# Side-chain swaps in a nanobody against a Streptomyces DUF5753 protein

The target was a DUF5753 domain-containing protein from Streptomyces, possibly represented here by a single domain. Its site comprised a helical surface, a short loop and an adjoining strand.

Target sequence: MELEAQARLIEEYAGQIVPGLVQTEDYARALFEKFDPKATLNEIEELVTARMSRQALLSADPPPDVSLILDEAVLQRSFGGPAVMRAQLARLVDLTLTPTTVVQVLPFEHGGTCFGRGNADVDDPRKGRSSGL

Starting nanobody sequence: QVQLQESGGGLVQAGGSLRLTCALSERIDSLLAVGWFRQPPGKEREFVASLFVIVDITHYTDSVKGRFTISRDNAENTLYLQMNSLKTEDTAVYYCAAISLGSPLRRGDYSYWGQGTQVTVSS

This is the structural model for those sequences.
Amino acid sequence: MELEAQARLIEEYAGQIVPGLVQTEDYARALFEKFDPKATLNEIEELVTARMSRQALLSADPPPDVSLILDEAVLQRSFGGPAVMRAQLARLVDLTLTPTTVVQVLPFEHGGTCFGRGNADVDDPRKGRSSGL
Amino acid sequence: QVQLQESGGGLVQAGGSLRLTCALSERIDSLLAVGWFRQPPGKEREFVASLFVIVDITHYTDSVKGRFTISRDNAENTLYLQMNSLKTEDTAVYYCAAISLGSPLRRGDYSYWGQGTQVTVSS
């Protein structure tokens, strides 16, 4: 935990879902509910709390530089309904206005199979922060 | 290469309204974001409003919330800034800006900029 708080540069790629480091609470909850449908409400809230506590890295002194590379699909996959998704996207927009964050959106591949579809790590909610959930 | 041209600036009394127009050489719906920035006299250029095209999300600096509205017309390939309840501190050169999908977006570092249009608000 403290080692991550000392990081100077955080780089994340996401092909399917918003990276866990920048998820809103409601977006994270919707993901855990979708990908772990047998979990109890208490188990879901524990996962959400753990996800939010990891985001303390963004408030470090000095704050880390953050580079997010997102496939276009990340912006278009809706989780938690329209209001939850819009709040999540608004947080990403807010981050683009900070001096320490860079966001890059990779457009869909035209005329062919999307390379991001085969990345199982971004679909697994139990993986670490670099894998999304 | 995106070319942008602002128009609609001018002299207006405090409390009045103006609508700025930005004509773009490329379709707005092919961009990541479009926005408005301003440079007040003797100050650095500052963010005013943005529209993230893919997600249709707008964002405004606090001092213009409720008074300014960013919008677009895809058929005319045009970005607008409706400015109501203008104040003398809104006096600035206003710039429209754009960034292509696929480009890294850093704070206020859009890829393409217009020449600017002067807005002067008199008391």

Residues are numbered sequentially along each chain, without antibody conventions. The binder's CDR2 lay against the target helices, while its CDR3 formed backbone hydrogen bonds along the strand. Each variant was built on and compared with the best design so far, called the template. All structures and effects described here are computed predictions, plausible but untested by experiment.

(1) The swap L105M changed a CDR3 leucine that rested against target T96 and shared a backbone hydrogen bond with target V103. Judged against the template, the variant's predicted hold on the target was far looser. Methionine kept both interactions, so the contacts did not explain the loss. A branched, less flexible side chain may fit this spot better.

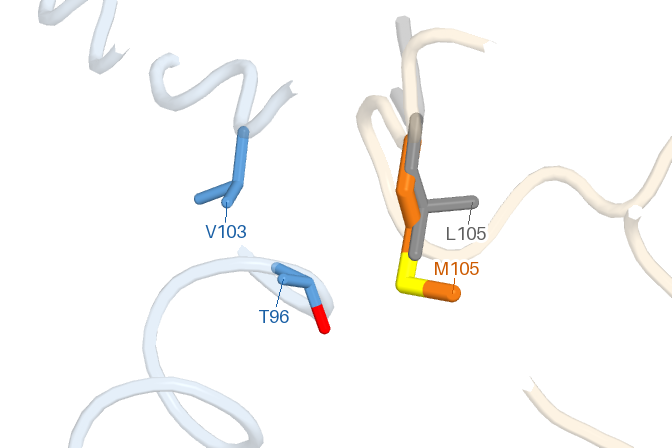
L105M beside target T96 and V103, with the old side chain gray, the new one orange and target residues blue. Dashes in these pictures mark polar contacts in a single prediction; a bond that most other predictions lack is treated as absent in the text.

(2) G102P+L105H replaced the same leucine together with a CDR3 glycine whose backbone hydrogen-bonded to target Q104 and V105. The variant was predicted to lose much of its affinity, and it could not be placed reliably on the target. Proline lacks a backbone NH and histidine is more polar than leucine, so either swap could have disturbed the pairing with the strand.

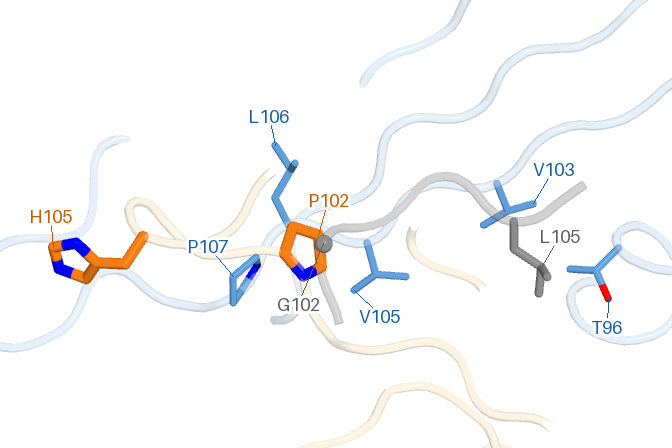
G102P+L105H, laid onto the template's pose, with target T96, V103, V105, L106 and P107.

(3) I57D+G102Y altered that strand-bonded glycine and a CDR2 isoleucine lying against target R86 and L89. The modelled interaction suffered badly, and no dependable binding geometry emerged. Although aspartate can pair with arginine, its charge may have been unwelcome near target L89, or tyrosine may have crowded the strand. The two effects could not be separated.

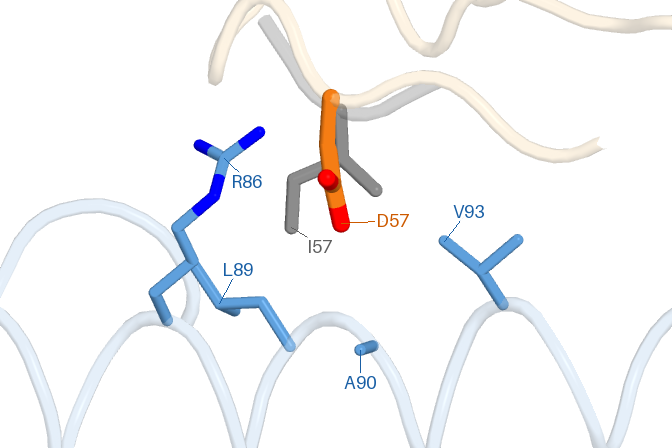
I57D, with the variant laid onto the template's pose, near target R86, L89, A90 and V93.

(4) I54S put a small polar residue in place of a CDR2 isoleucine that touched target E72. The model suggested that this hindered recognition of the target. Serine only grazed target E72 and Q76. Binder L101 picked up contact with E72, but binder H59 and P104 parted from target L97 and Q104, respectively. Serine was probably too small to cover this part of the helix.

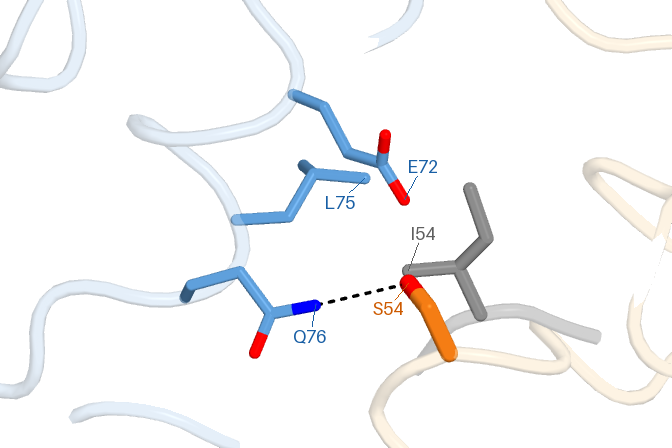
I54S with target E72, L75 and Q76.

(5) F52M removed a CDR2 aromatic ring that sat on target V93 and T96. In the model, the swap seemed to diminish affinity sharply, and the binder's position became uncertain. Methionine is also hydrophobic, which suggests that the breadth and rigidity of the ring mattered.

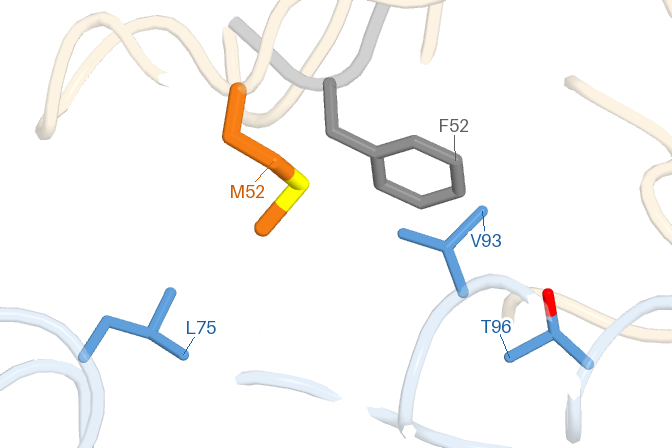
F52M with target L75, V93 and T96.

(6) V55L lengthened a CDR2 side chain in contact with target L75 and L89. The variant's computed hold was much looser than the template's. Leucine gave up that packing and made a backbone hydrogen bond to target R86. Binder I54, H59 and P104 also lost their respective contacts with target E72, L97 and Q104, so the extra bulk may have shifted the binder.

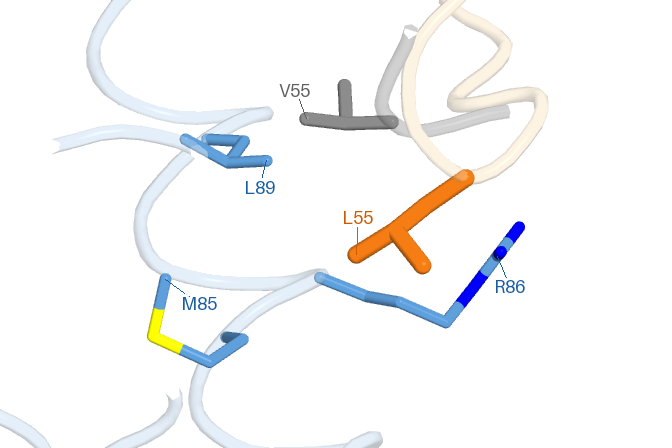
V55L, with the template laid onto the variant's pose, near target M85, R86 and L89.

(7) P104L replaced the CDR3 proline that leaned on target Q104. This variant lost a great deal of predicted affinity and had no trustworthy bound arrangement. Proline restricts the backbone and may have held its neighbors in position to pair with the strand.

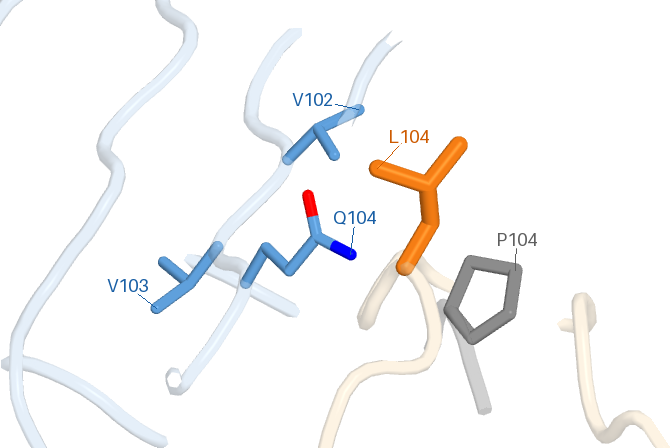
P104L with target V102, V103 and Q104.

(8) L105P introduced proline where leucine touched target T96 and bonded to the backbone of target V103. The predicted interaction suffered severely, and the model could not settle on a complex. Proline cannot donate a backbone hydrogen bond, so it probably disrupted the pairing. The starting design remained the template.

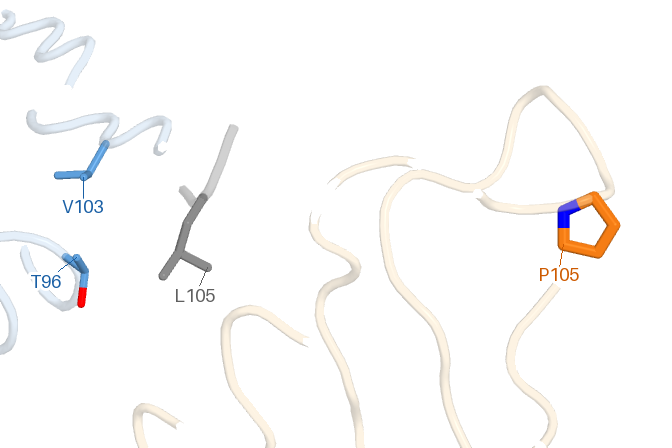
L105P, laid onto the template's pose, with target T96 and V103.

(9) L101F exchanged a CDR3 leucine, which lay on target V105 and P107, for an aromatic residue. The model suggested that this enhanced recognition. Phenylalanine kept both partners and also reached target E72, its broader face apparently spanning strand and helix. Elsewhere, binder F47 gained target V93, and binder I54 and V55 gained target Q76. Binder V55 left target L89, while binder H59 and R107 left target L97. This variant became the template.

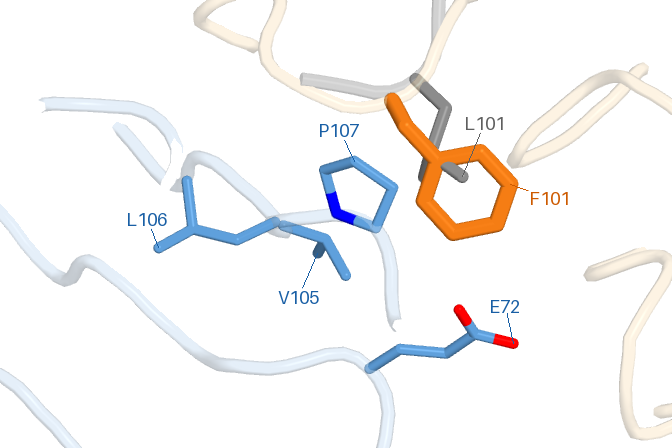
L101F with target E72, V105, L106 and P107.

(10) I57V+L105I shortened the CDR2 residue against target R86 and L89 and moved the branch point of the CDR3 residue at target T96 and V103. The pair seemed to enhance predicted affinity. Both new residues kept their predecessors' contacts. Binder F37, in the framework, gained target L97, binder F52 took over target L75 from V55, and binder P104 eased away from target Q104. Compact β-branched side chains may have let the binder seat better, although neither swap could be credited alone. Both were carried forward.

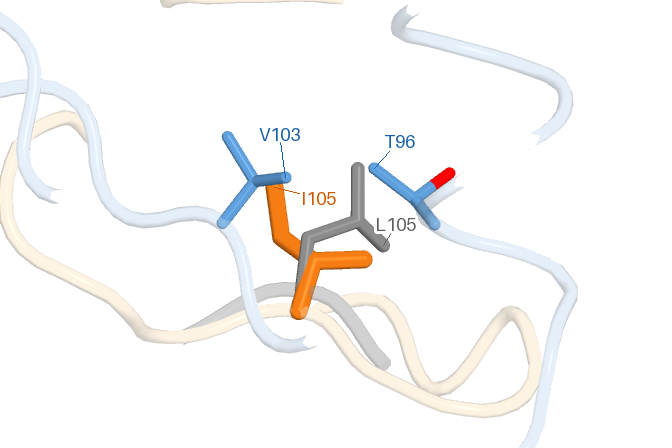
L105I with target T96 and V103.

(11) V55Y placed a large ring where valine now touched target Q76. Relative to the template, the modelled hold was far looser. Tyrosine lay against target M85 and made a backbone hydrogen bond to target R86, while binder F52 lost target L75 and L89 and binder F37 lost target L97. As with leucine here, a larger residue probably displaced the surrounding packing.

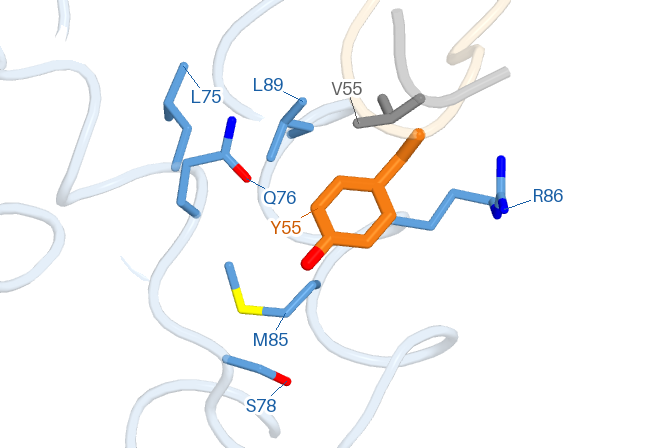
V55Y with target L75, Q76, S78, M85, R86 and L89.

(12) S103A+I105K changed a CDR3 serine that only brushed target V103 and Q104, along with the isoleucine that contacted target T96 and bonded to V103. The variant was predicted to lose affinity heavily, and its placement was unreliable. A flexible, charged lysine plausibly fitted poorly where branched hydrophobic residues had served, but the alanine may also have contributed.

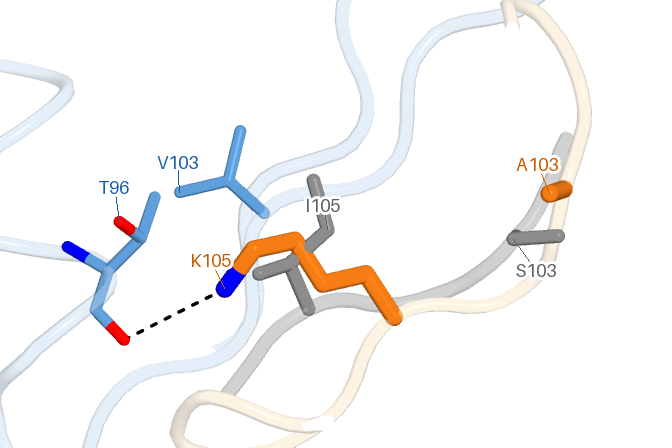
S103A+I105K with target T96 and V103.

(13) P104T replaced a proline that by now made only glancing contact with target V102, V103 and Q104. The computed interaction suffered. Threonine settled against target V102, but binder F37 and R106 lost their packing with target L97 and P99, respectively, and binder R107 lost a backbone hydrogen bond to target T98. Together with P104L, this suggested that the proline served mainly to shape the loop.

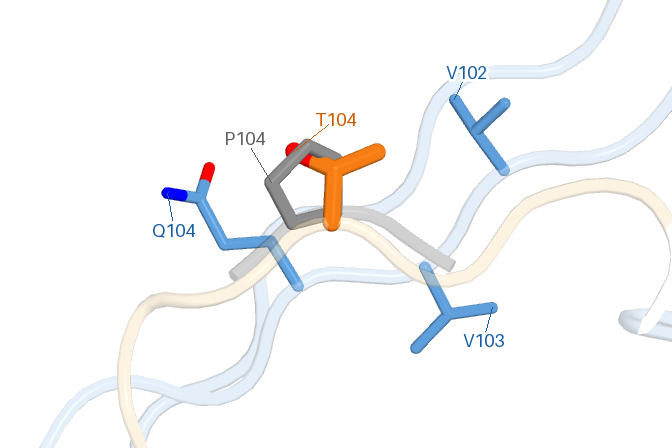
P104T with target V102, V103 and Q104.

(14) G102E added an acidic side chain to the glycine bonded to target Q104 and V105. The model suggested that this greatly hindered recognition, and it found no convincing bound position. As the proline and tyrosine variants also suggested, the close approach to the strand may leave little room for a side chain, or may need backbone angles that favor glycine.

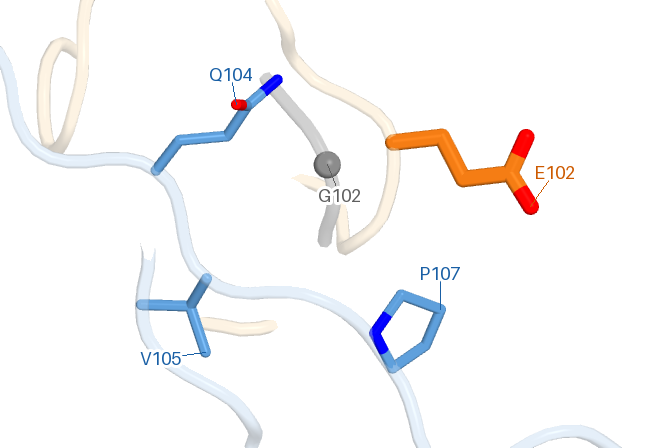
G102E, laid onto the template's pose, with target Q104, V105 and P107.

(15) A33L enlarged a CDR1 alanine that had no consistent contact with the target. The swap seemed to enhance affinity in the model. Leucine made no consistent contact either, so the interface offered no direct explanation, though it may have supported the binding loops from within the nanobody. The swap was kept.

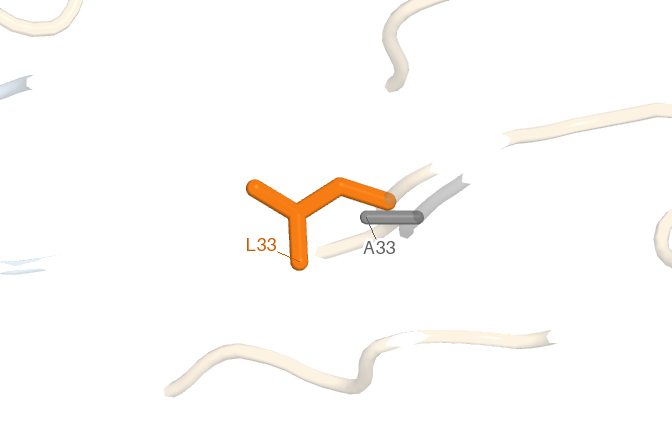
A33L, with no target residue near enough to be drawn.

The best design overall was A33L+I57V+L101F+L105I, which was predicted to bind far better than the starting nanobody, with a confidently modelled interface.

Final sequence: QVQLQESGGGLVQAGGSLRLTCALSERIDSLLLVGWFRQPPGKEREFVASLFVIVDVTHYTDSVKGRFTISRDNAENTLYLQMNSLKTEDTAVYYCAAISFGSPIRRGDYSYWGQGTQVTVSS

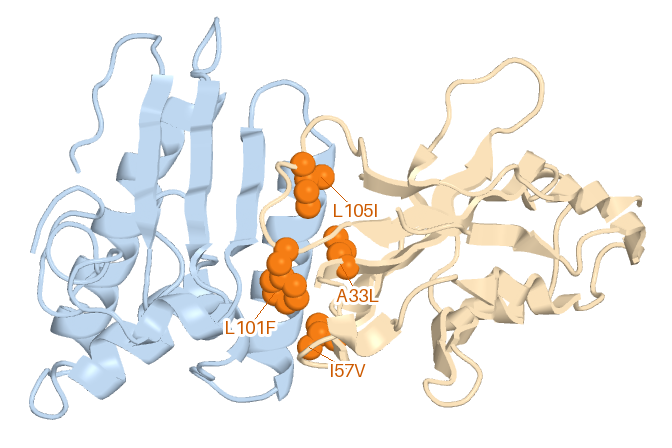
The final complex, with the target pale blue, the binder pale orange and the side chains of A33L+I57V+L101F+L105I as orange spheres.

Along this target's strand and loop, the predictions favor a CDR3 that preserves backbone pairing: binder G102 with target V105, binder residue 105 with target V103, and binder R107 and G108 around target T96. In the binder, that means glycine at 102, proline at 104 and a branched aliphatic residue at 105, with phenylalanine at 101 reaching across to the helix.

Against the helices, they favor a mostly hydrophobic binder surface, with phenylalanine at 52, isoleucine at 54 and a small valine at 55. Framework F37 and F47 cover target L97, and binder H59 hydrogen-bonds to target D94. Valine at binder position 57 is favored in combination with isoleucine at 105, and leucine is favored at 33, away from direct contact. The predictions argue against enlarging binder residue 55 or 102, shrinking 54 to serine, removing the ring at 52 or 104, and placing methionine, proline or probably a polar residue at 105.